Student: The target is Cas2, a CRISPR-associated endoribonuclease from archaea, possibly just one domain of it. The binder is a nanobody, numbered sequentially along its chain.

Target: MYVIIVYDVNVERVNQVKKFLRRYLTWIQNSVFEGELSEADLEEVKLGLSDIIDGSEDMVVIYRLPSNRSLKKDVLGIDKSCSSEII

Starting binder: EVQLVESGGGVVQPGGSLRLSCAASGSIRLIDASAWYRQAPGKQRELVALILRIGVTISADSVKGRFTISRVNAKDTVYLQMNSLRPEDTALYYCYMLIYISSGLFDYWGQGTLVTVSS

Folding the sequences together gives this model.
């Protein structure tokens, strides 16, 4: 499945998130990675990100793009979507 | 309730251009993502192009360099500029949006607008 990951993470953790995501995905711009992932790789990414972020202040949004169905949005951490200028 | 209203479909010659529009109306808090899908006769529906609220865009390989998705947030409207049209682009084109309303986040589909590319 193709995924887009967008994150709003505190500066003290942002480099660790970037280093982790580079193992799985392609950086396309600040705070955005994308690429093809298996279900198993997506679960590894979710678990690894959960270990890095602070769930009380950080947000990671995962868009899943199945080829013939609607977009799926998952949020890790706190959902700031309606109040965030970034996401 | 939210409604998507599509326009801009029609018949065009190969090499021609069309611009599809899709306007959302209703009690909208935030449009999180917008996209165009298409379905040709006898084929599965496929993603053509997508734009996220943050401005990131994705296009299918078959339309890269020819189709451009864009939006005007003040109008709650997404566009698909289709250039260098080919007969294989003939399909029913569907607008899709992921929208926050007061009760949550929901996906919405338009009724589809037909694009026919033939001489």

Where is the site?

Tutor: It spans target strands bearing Ile4, Tyr63, Leu65 and Lys73, and loops bearing Ser70, Leu71, Ser81 and Cys82. Nothing here is measured: structures and outcomes alike are computed.

Student: Does Asp32→Glu + Tyr100→Leu make this a better binder?

Tutor: No, it is predicted to be far worse. Asp32 in CDR1 hydrogen-bonds to target Tyr63 and forms a salt bridge with target Lys73. Tyr100 in CDR3 hydrogen-bonds to that lysine and target Ser81. The variant has no reliable placement, perhaps because glutamate overreaches and leucine lacks a hydroxyl.

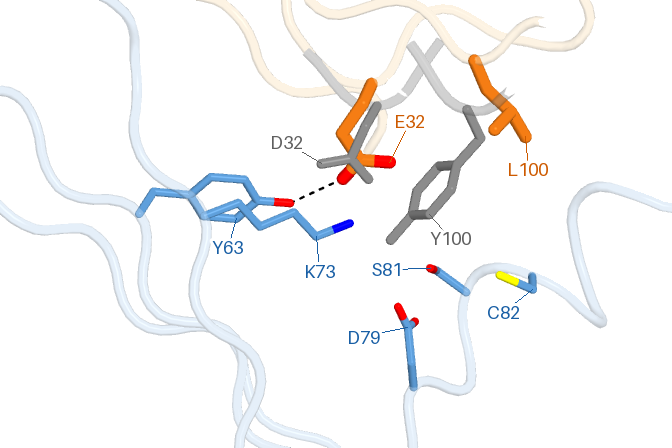
Asp32→Glu + Tyr100→Leu near target Tyr63, Lys73 and Ser81, with old side chains gray, new ones orange and target residues blue. The close-ups each come from a single predicted structure, whose polar contacts are dashed; the text counts only contacts that most of the models share.

Student: Weaker or stronger with Asp32→Gly + Tyr100→Phe?

Tutor: Much weaker, by prediction, again without a dependable pose. The ring survives, but both polar links to target Lys73 are removed, a plausible cause.

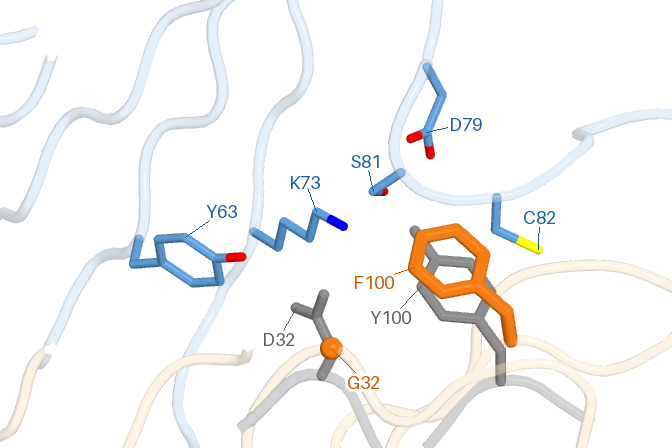
Asp32→Gly + Tyr100→Phe near target Tyr63, Lys73 and Cys82.

Student: Does Tyr100→Leu + Phe106→Gly make it stickier?

Tutor: No, far less sticky in the prediction. Leu100 keeps none of tyrosine's contacts, and neighbouring Leu105 leaves target Lys73. Position 106 has no steady contact either way, though glycine might loosen CDR3.

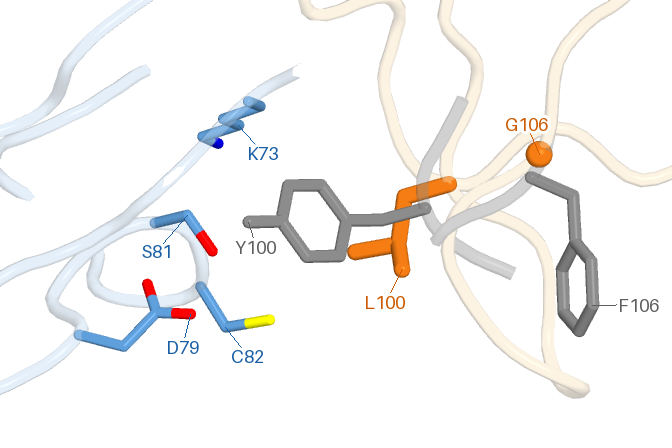
Tyr100→Leu + Phe106→Gly with target Lys73, Ser81 and Cys82.

Student: Does Arg53→Pro + Tyr100→Leu favour or disfavour binding?

Tutor: It strongly disfavours predicted binding. Arg53 in CDR2 hydrogen-bonds to the target backbone at Ser81, Ser84 and Ile87, whereas proline only grazes target Tyr63. Leu100 is again disengaged, so either replacement could be responsible.

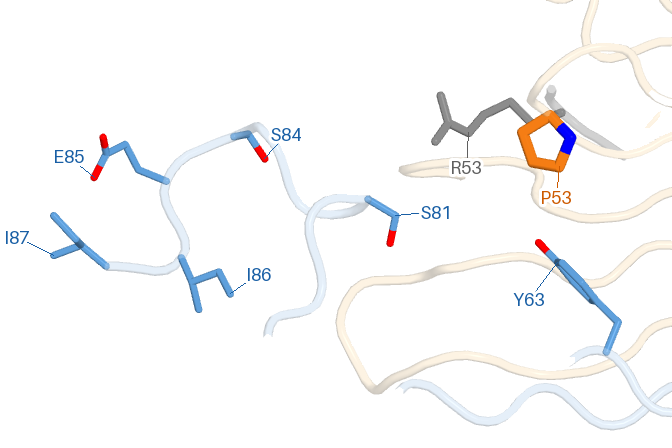
Arg53→Pro with target Tyr63, Ser81, Ser84 and Ile87.

Student: Would Leu30→Ala + Leu50→Phe + Leu98→Phe bind less well than the best design so far?

Tutor: Yes, much less well, as modelled. Phe50 in CDR2 adds target Ile4 and Leu65 to its Leu71 contact, and Phe98 in CDR3 adds target Leu71. But Ala30 in CDR1 loses target Cys82, and Arg53 lets go of target Ser84 and Ile87. Extra bulk may fit poorly here.

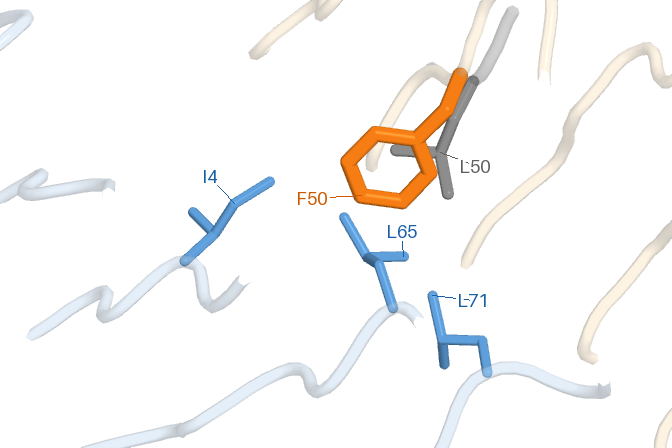
Leu50→Phe beside target Ile4, Leu65 and Leu71.

Student: Is Ile58→Gly + Leu105→Gln worth it?

Tutor: Probably not; predicted binding falls sharply, with no convincing pose. Ile58 in CDR2 covers target Ile4, and Leu105 lies against target Lys73. Both replacements likely sacrifice hydrophobic contact.

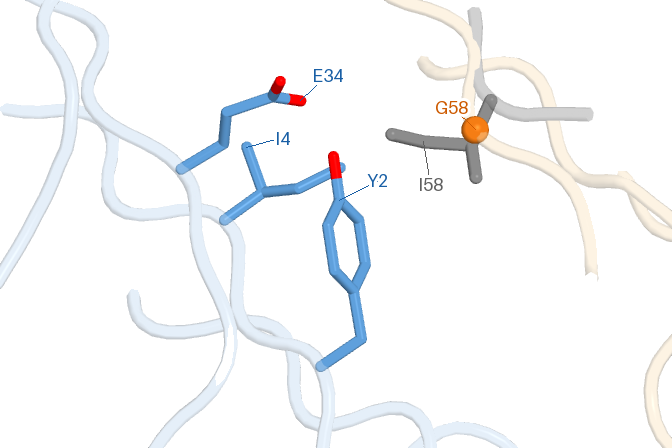
Ile58→Gly near target Tyr2, Ile4 and Glu34.

Student: Does Ile58→Leu + Tyr100→Leu + Asp107→Ala improve the binder?

Tutor: No, it is computed to be far worse. The binder shifts, with Leu58 meeting target Tyr2 instead of Ile4. Leu100 makes no lasting contact, and Ala107 in CDR3 gives up aspartate's hydrogen bond to target Ser70.

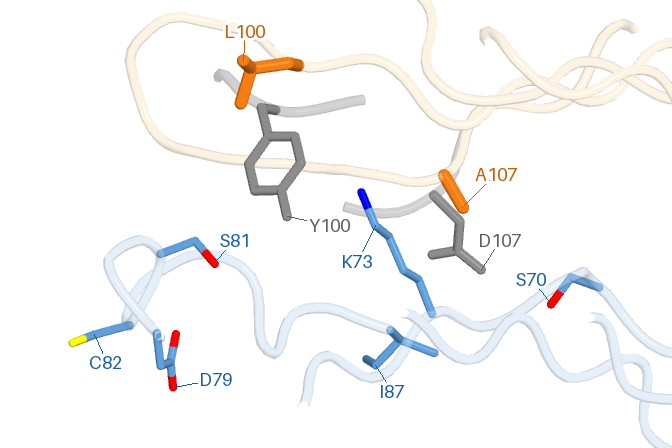
Tyr100→Leu + Asp107→Ala with target Ser70, Lys73 and Ser81.

Student: Weaker or stronger with Leu50→Ile + Leu52→Val + Tyr96→Phe?

Tutor: Stronger, by prediction, and all three carry forward. Ile50 touches target Leu65 as well as Leu71. Val52 in CDR2 keeps target Tyr63 but leaves Ile4. Phe96 in CDR3 still rests against target Ser70 and Leu71, while the hydrogen bond to that leucine's backbone passes from the binder's Tyr96 to its framework Tyr37. Compact hydrophobic groups may seat better, though no replacement earns individual credit.

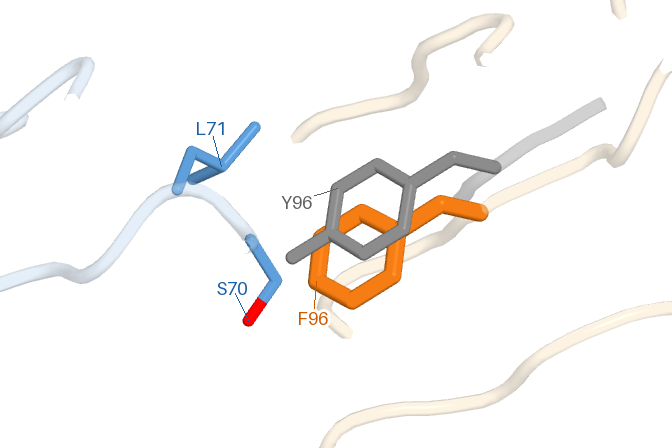
Tyr96→Phe beside target Ser70 and Leu71.

Student: Does Arg53→Ser + Ile58→Lys + Tyr100→Gln make it stickier?

Tutor: No, it is expected to be far less sticky. Ser53 loses arginine's backbone bonds, and Lys58 keeps target Tyr2 but abandons hydrophobic Ile4. Gln100 merely brushes target Cys82, losing tyrosine's hydrogen bonds, which now include target Asp79.

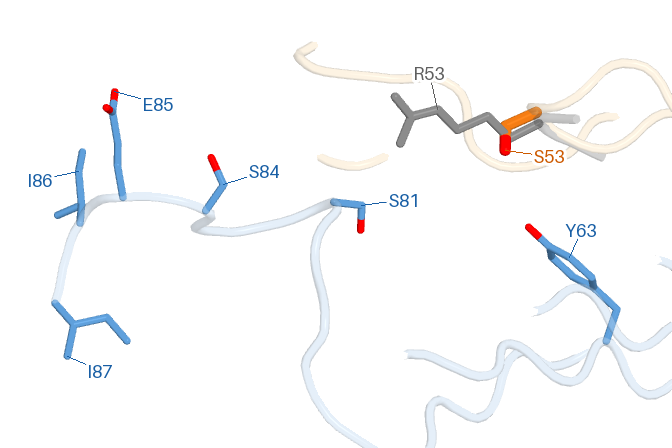
Arg53→Ser with target Tyr63, Ser81, Ser84 and Ile87.

Student: Does Arg53→Pro + Ile54→Val favour or disfavour binding?

Tutor: It favours predicted binding, and both join the best design so far. Proline gives up the backbone bonds, and Val54 loses target Ile87 and only skims target Val6, Gln29 and Val32. The binder's Ala33 gains target Tyr63, but contacts hardly explain the improvement. Proline might stiffen CDR2. Arg53 is dispensable here, casting suspicion on Leu100 in the earlier proline step.

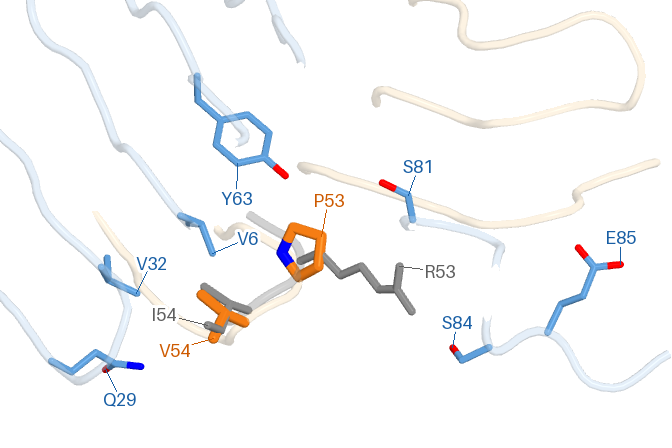
Arg53→Pro + Ile54→Val near target Val6, Gln29, Val32 and Tyr63.

Student: Would Leu30→Thr + Val52→Arg + Tyr100→Asn bind less well?

Tutor: Yes, far less well by prediction, with no trustworthy pose. Leu30 and Tyr100 both cover target Ser81 and Cys82, which shorter polar residues may not manage. Arginine also puts a long, charged chain where valine meets target Tyr63.

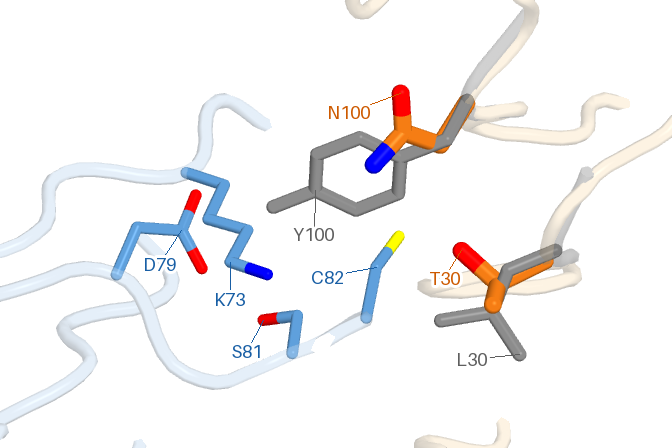
Tyr100→Asn + Leu30→Thr, overlaid on the earlier design's pose, near target Lys73, Ser81 and Cys82.

Student: Is Arg29→Asn + Val56→Ile + Leu98→Val worth it?

Tutor: Probably not; a large loss is predicted, and placement is uncertain. Arg29 in CDR1 touches target Cys82, Val56 in CDR2 meets target Gln29 and Val32, and Leu98 reaches target Leu71. Altered side-chain lengths could upset any of these fits.

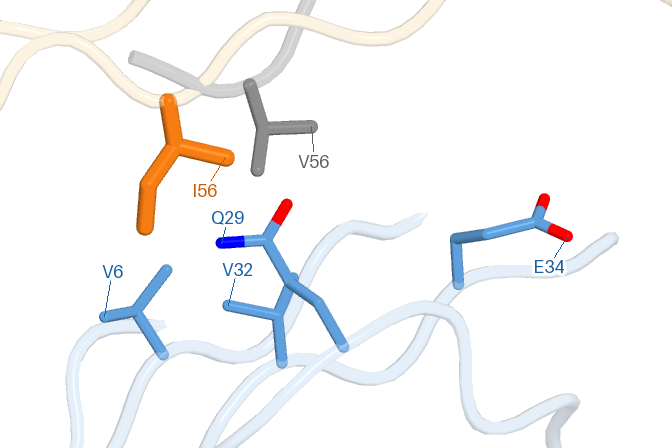
Val56→Ile near target Val6, Gln29 and Val32.

Student: Does Arg29→Lys + Leu105→Tyr + Asp107→Pro make a better binder?

Tutor: No, a much worse one in the prediction. Lys29 loses target Cys82, and Pro107 removes aspartate's current salt bridge to target Lys72. Tyr105 hydrogen-bonds to target Lys73, but Tyr100 loses its bonds to that lysine and target Asp79, so the tyrosines may compete.

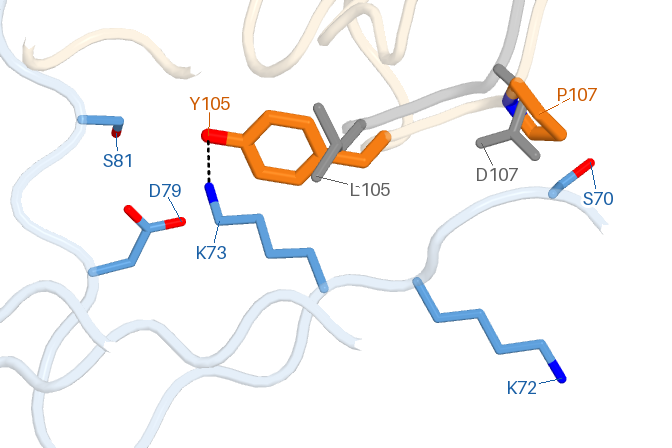
Leu105→Tyr + Asp107→Pro near target Lys72, Lys73 and Asp79.

Student: Weaker or stronger with Arg29→Ile + Val52→Lys + Leu98→Phe?

Tutor: Predicted to be much weaker, with no credible pose. Lysine brings charge to the contact with target Tyr63, phenylalanine may crowd target Leu71, and isoleucine may fall short of target Cys82.

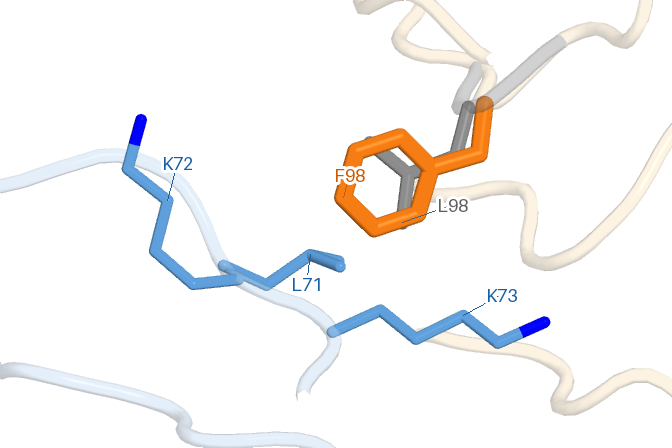
Leu98→Phe, overlaid on the earlier design's pose, beside target Leu71, Lys72 and Lys73.

Student: Does Val52→Leu + Phe96→Tyr make it stickier?

Tutor: No, far less sticky, as computed. Leu52 still touches target Tyr63. Tyr96 regains its bond to the target's Leu71 backbone, but the binder's Tyr37 loses its own, and Arg29 and Leu30 slip from target Cys82 and Ser81, respectively. Undoing these two earlier replacements suggests that at least one matters.

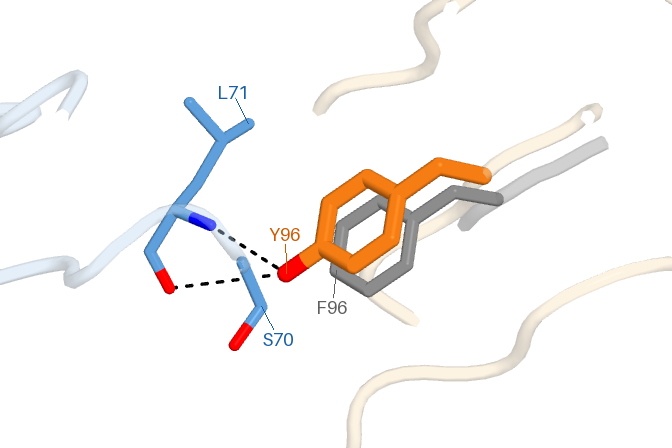
Phe96→Tyr beside target Ser70 and Leu71.

Student: Does Leu30→Asn + Ile58→Leu + Leu98→Tyr favour or disfavour binding?

Tutor: It heavily disfavours modelled binding. Asn30 and Tyr98 gain hydrogen bonds to the target backbone at Ser81 and Leu71, respectively. However, Asn30 leaves target Cys82, Leu58 loses target Ile4 and Glu34, and Asp107's salt bridge breaks. The new bonds apparently cannot compensate.

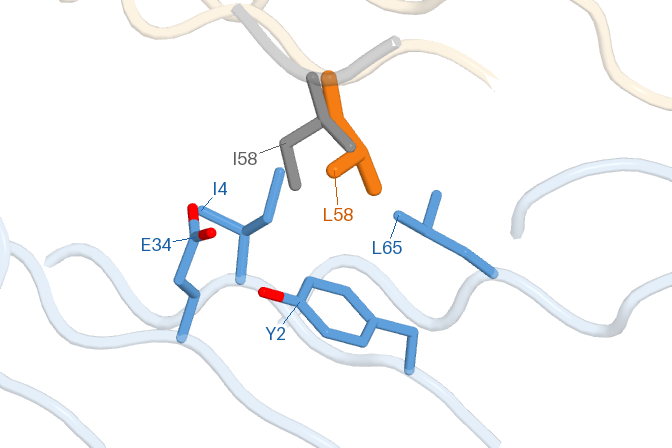
Ile58→Leu near target Tyr2, Ile4 and Glu34.

Student: Would Leu30→Val + Pro53→Val + Asp107→Glu bind less well?

Tutor: Yes, much less well, by prediction. Val30 keeps target Cys82 but loses Ser81, and the binder's Ala33 leaves target Tyr63. Yet Val53 gains target Ile86, and Glu107 retains the salt bridge while bonding to target Ser70. The contacts leave so large a drop unexplained.

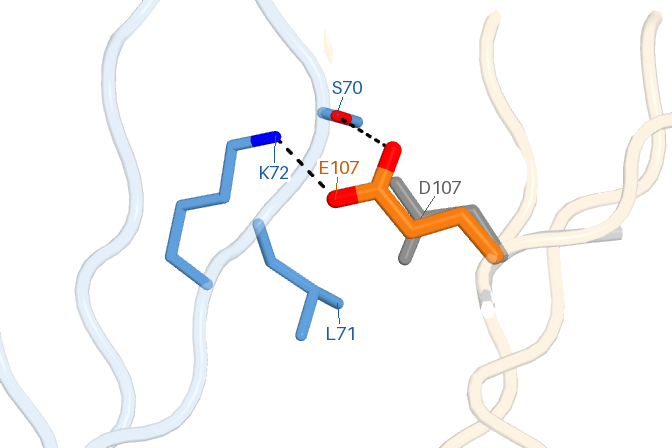
Asp107→Glu near target Ser70, Leu71 and Lys72.

Student: Which design is best overall?

Tutor: The one carrying Leu50→Ile + Leu52→Val + Arg53→Pro + Ile54→Val + Tyr96→Phe. It has a confidently modelled interface and is predicted to bind far better than the start.

Final binder: EVQLVESGGGVVQPGGSLRLSCAASGSIRLIDASAWYRQAPGKQRELVAIIVPVGVTISADSVKGRFTISRVNAKDTVYLQMNSLRPEDTALYYCFMLIYISSGLFDYWGQGTLVTVSS

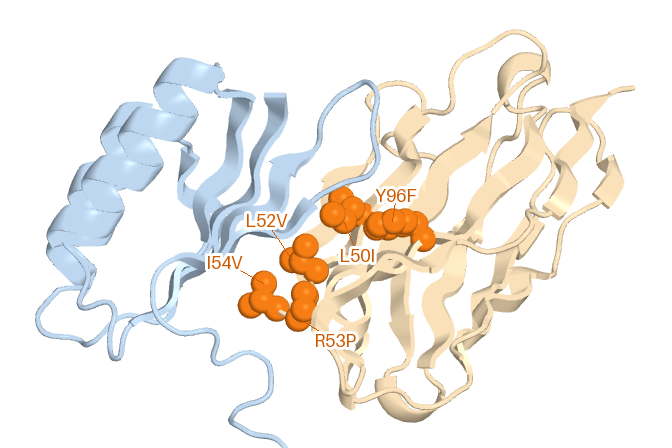
The final complex, with the target pale blue, the binder pale orange and side chains differing from the start as orange spheres.

Student: What does this target want from a binder?

Tutor: Every step combines replacements, so individual preferences are inferences. The predictions favour hydrophobic Ile50, Phe96 and Leu98 around target Leu71, small Val52 against target Tyr63, and Ile58 over target Ile4. They favour Leu30 at target Ser81 and Cys82, with Pro53 and Val54 together in CDR2.

The preferred polar anchors are acidic Asp32 and Asp107, facing target Lys73 and Lys72 respectively, and Tyr100, offering both a ring and a hydroxyl. Every variant replacing that tyrosine fares far worse.

The predictions argue against positive charge at binder positions 52 and 58, aromatic bulk at 98, shortening Leu30, and adding hydrogen bonds at the expense of existing fit.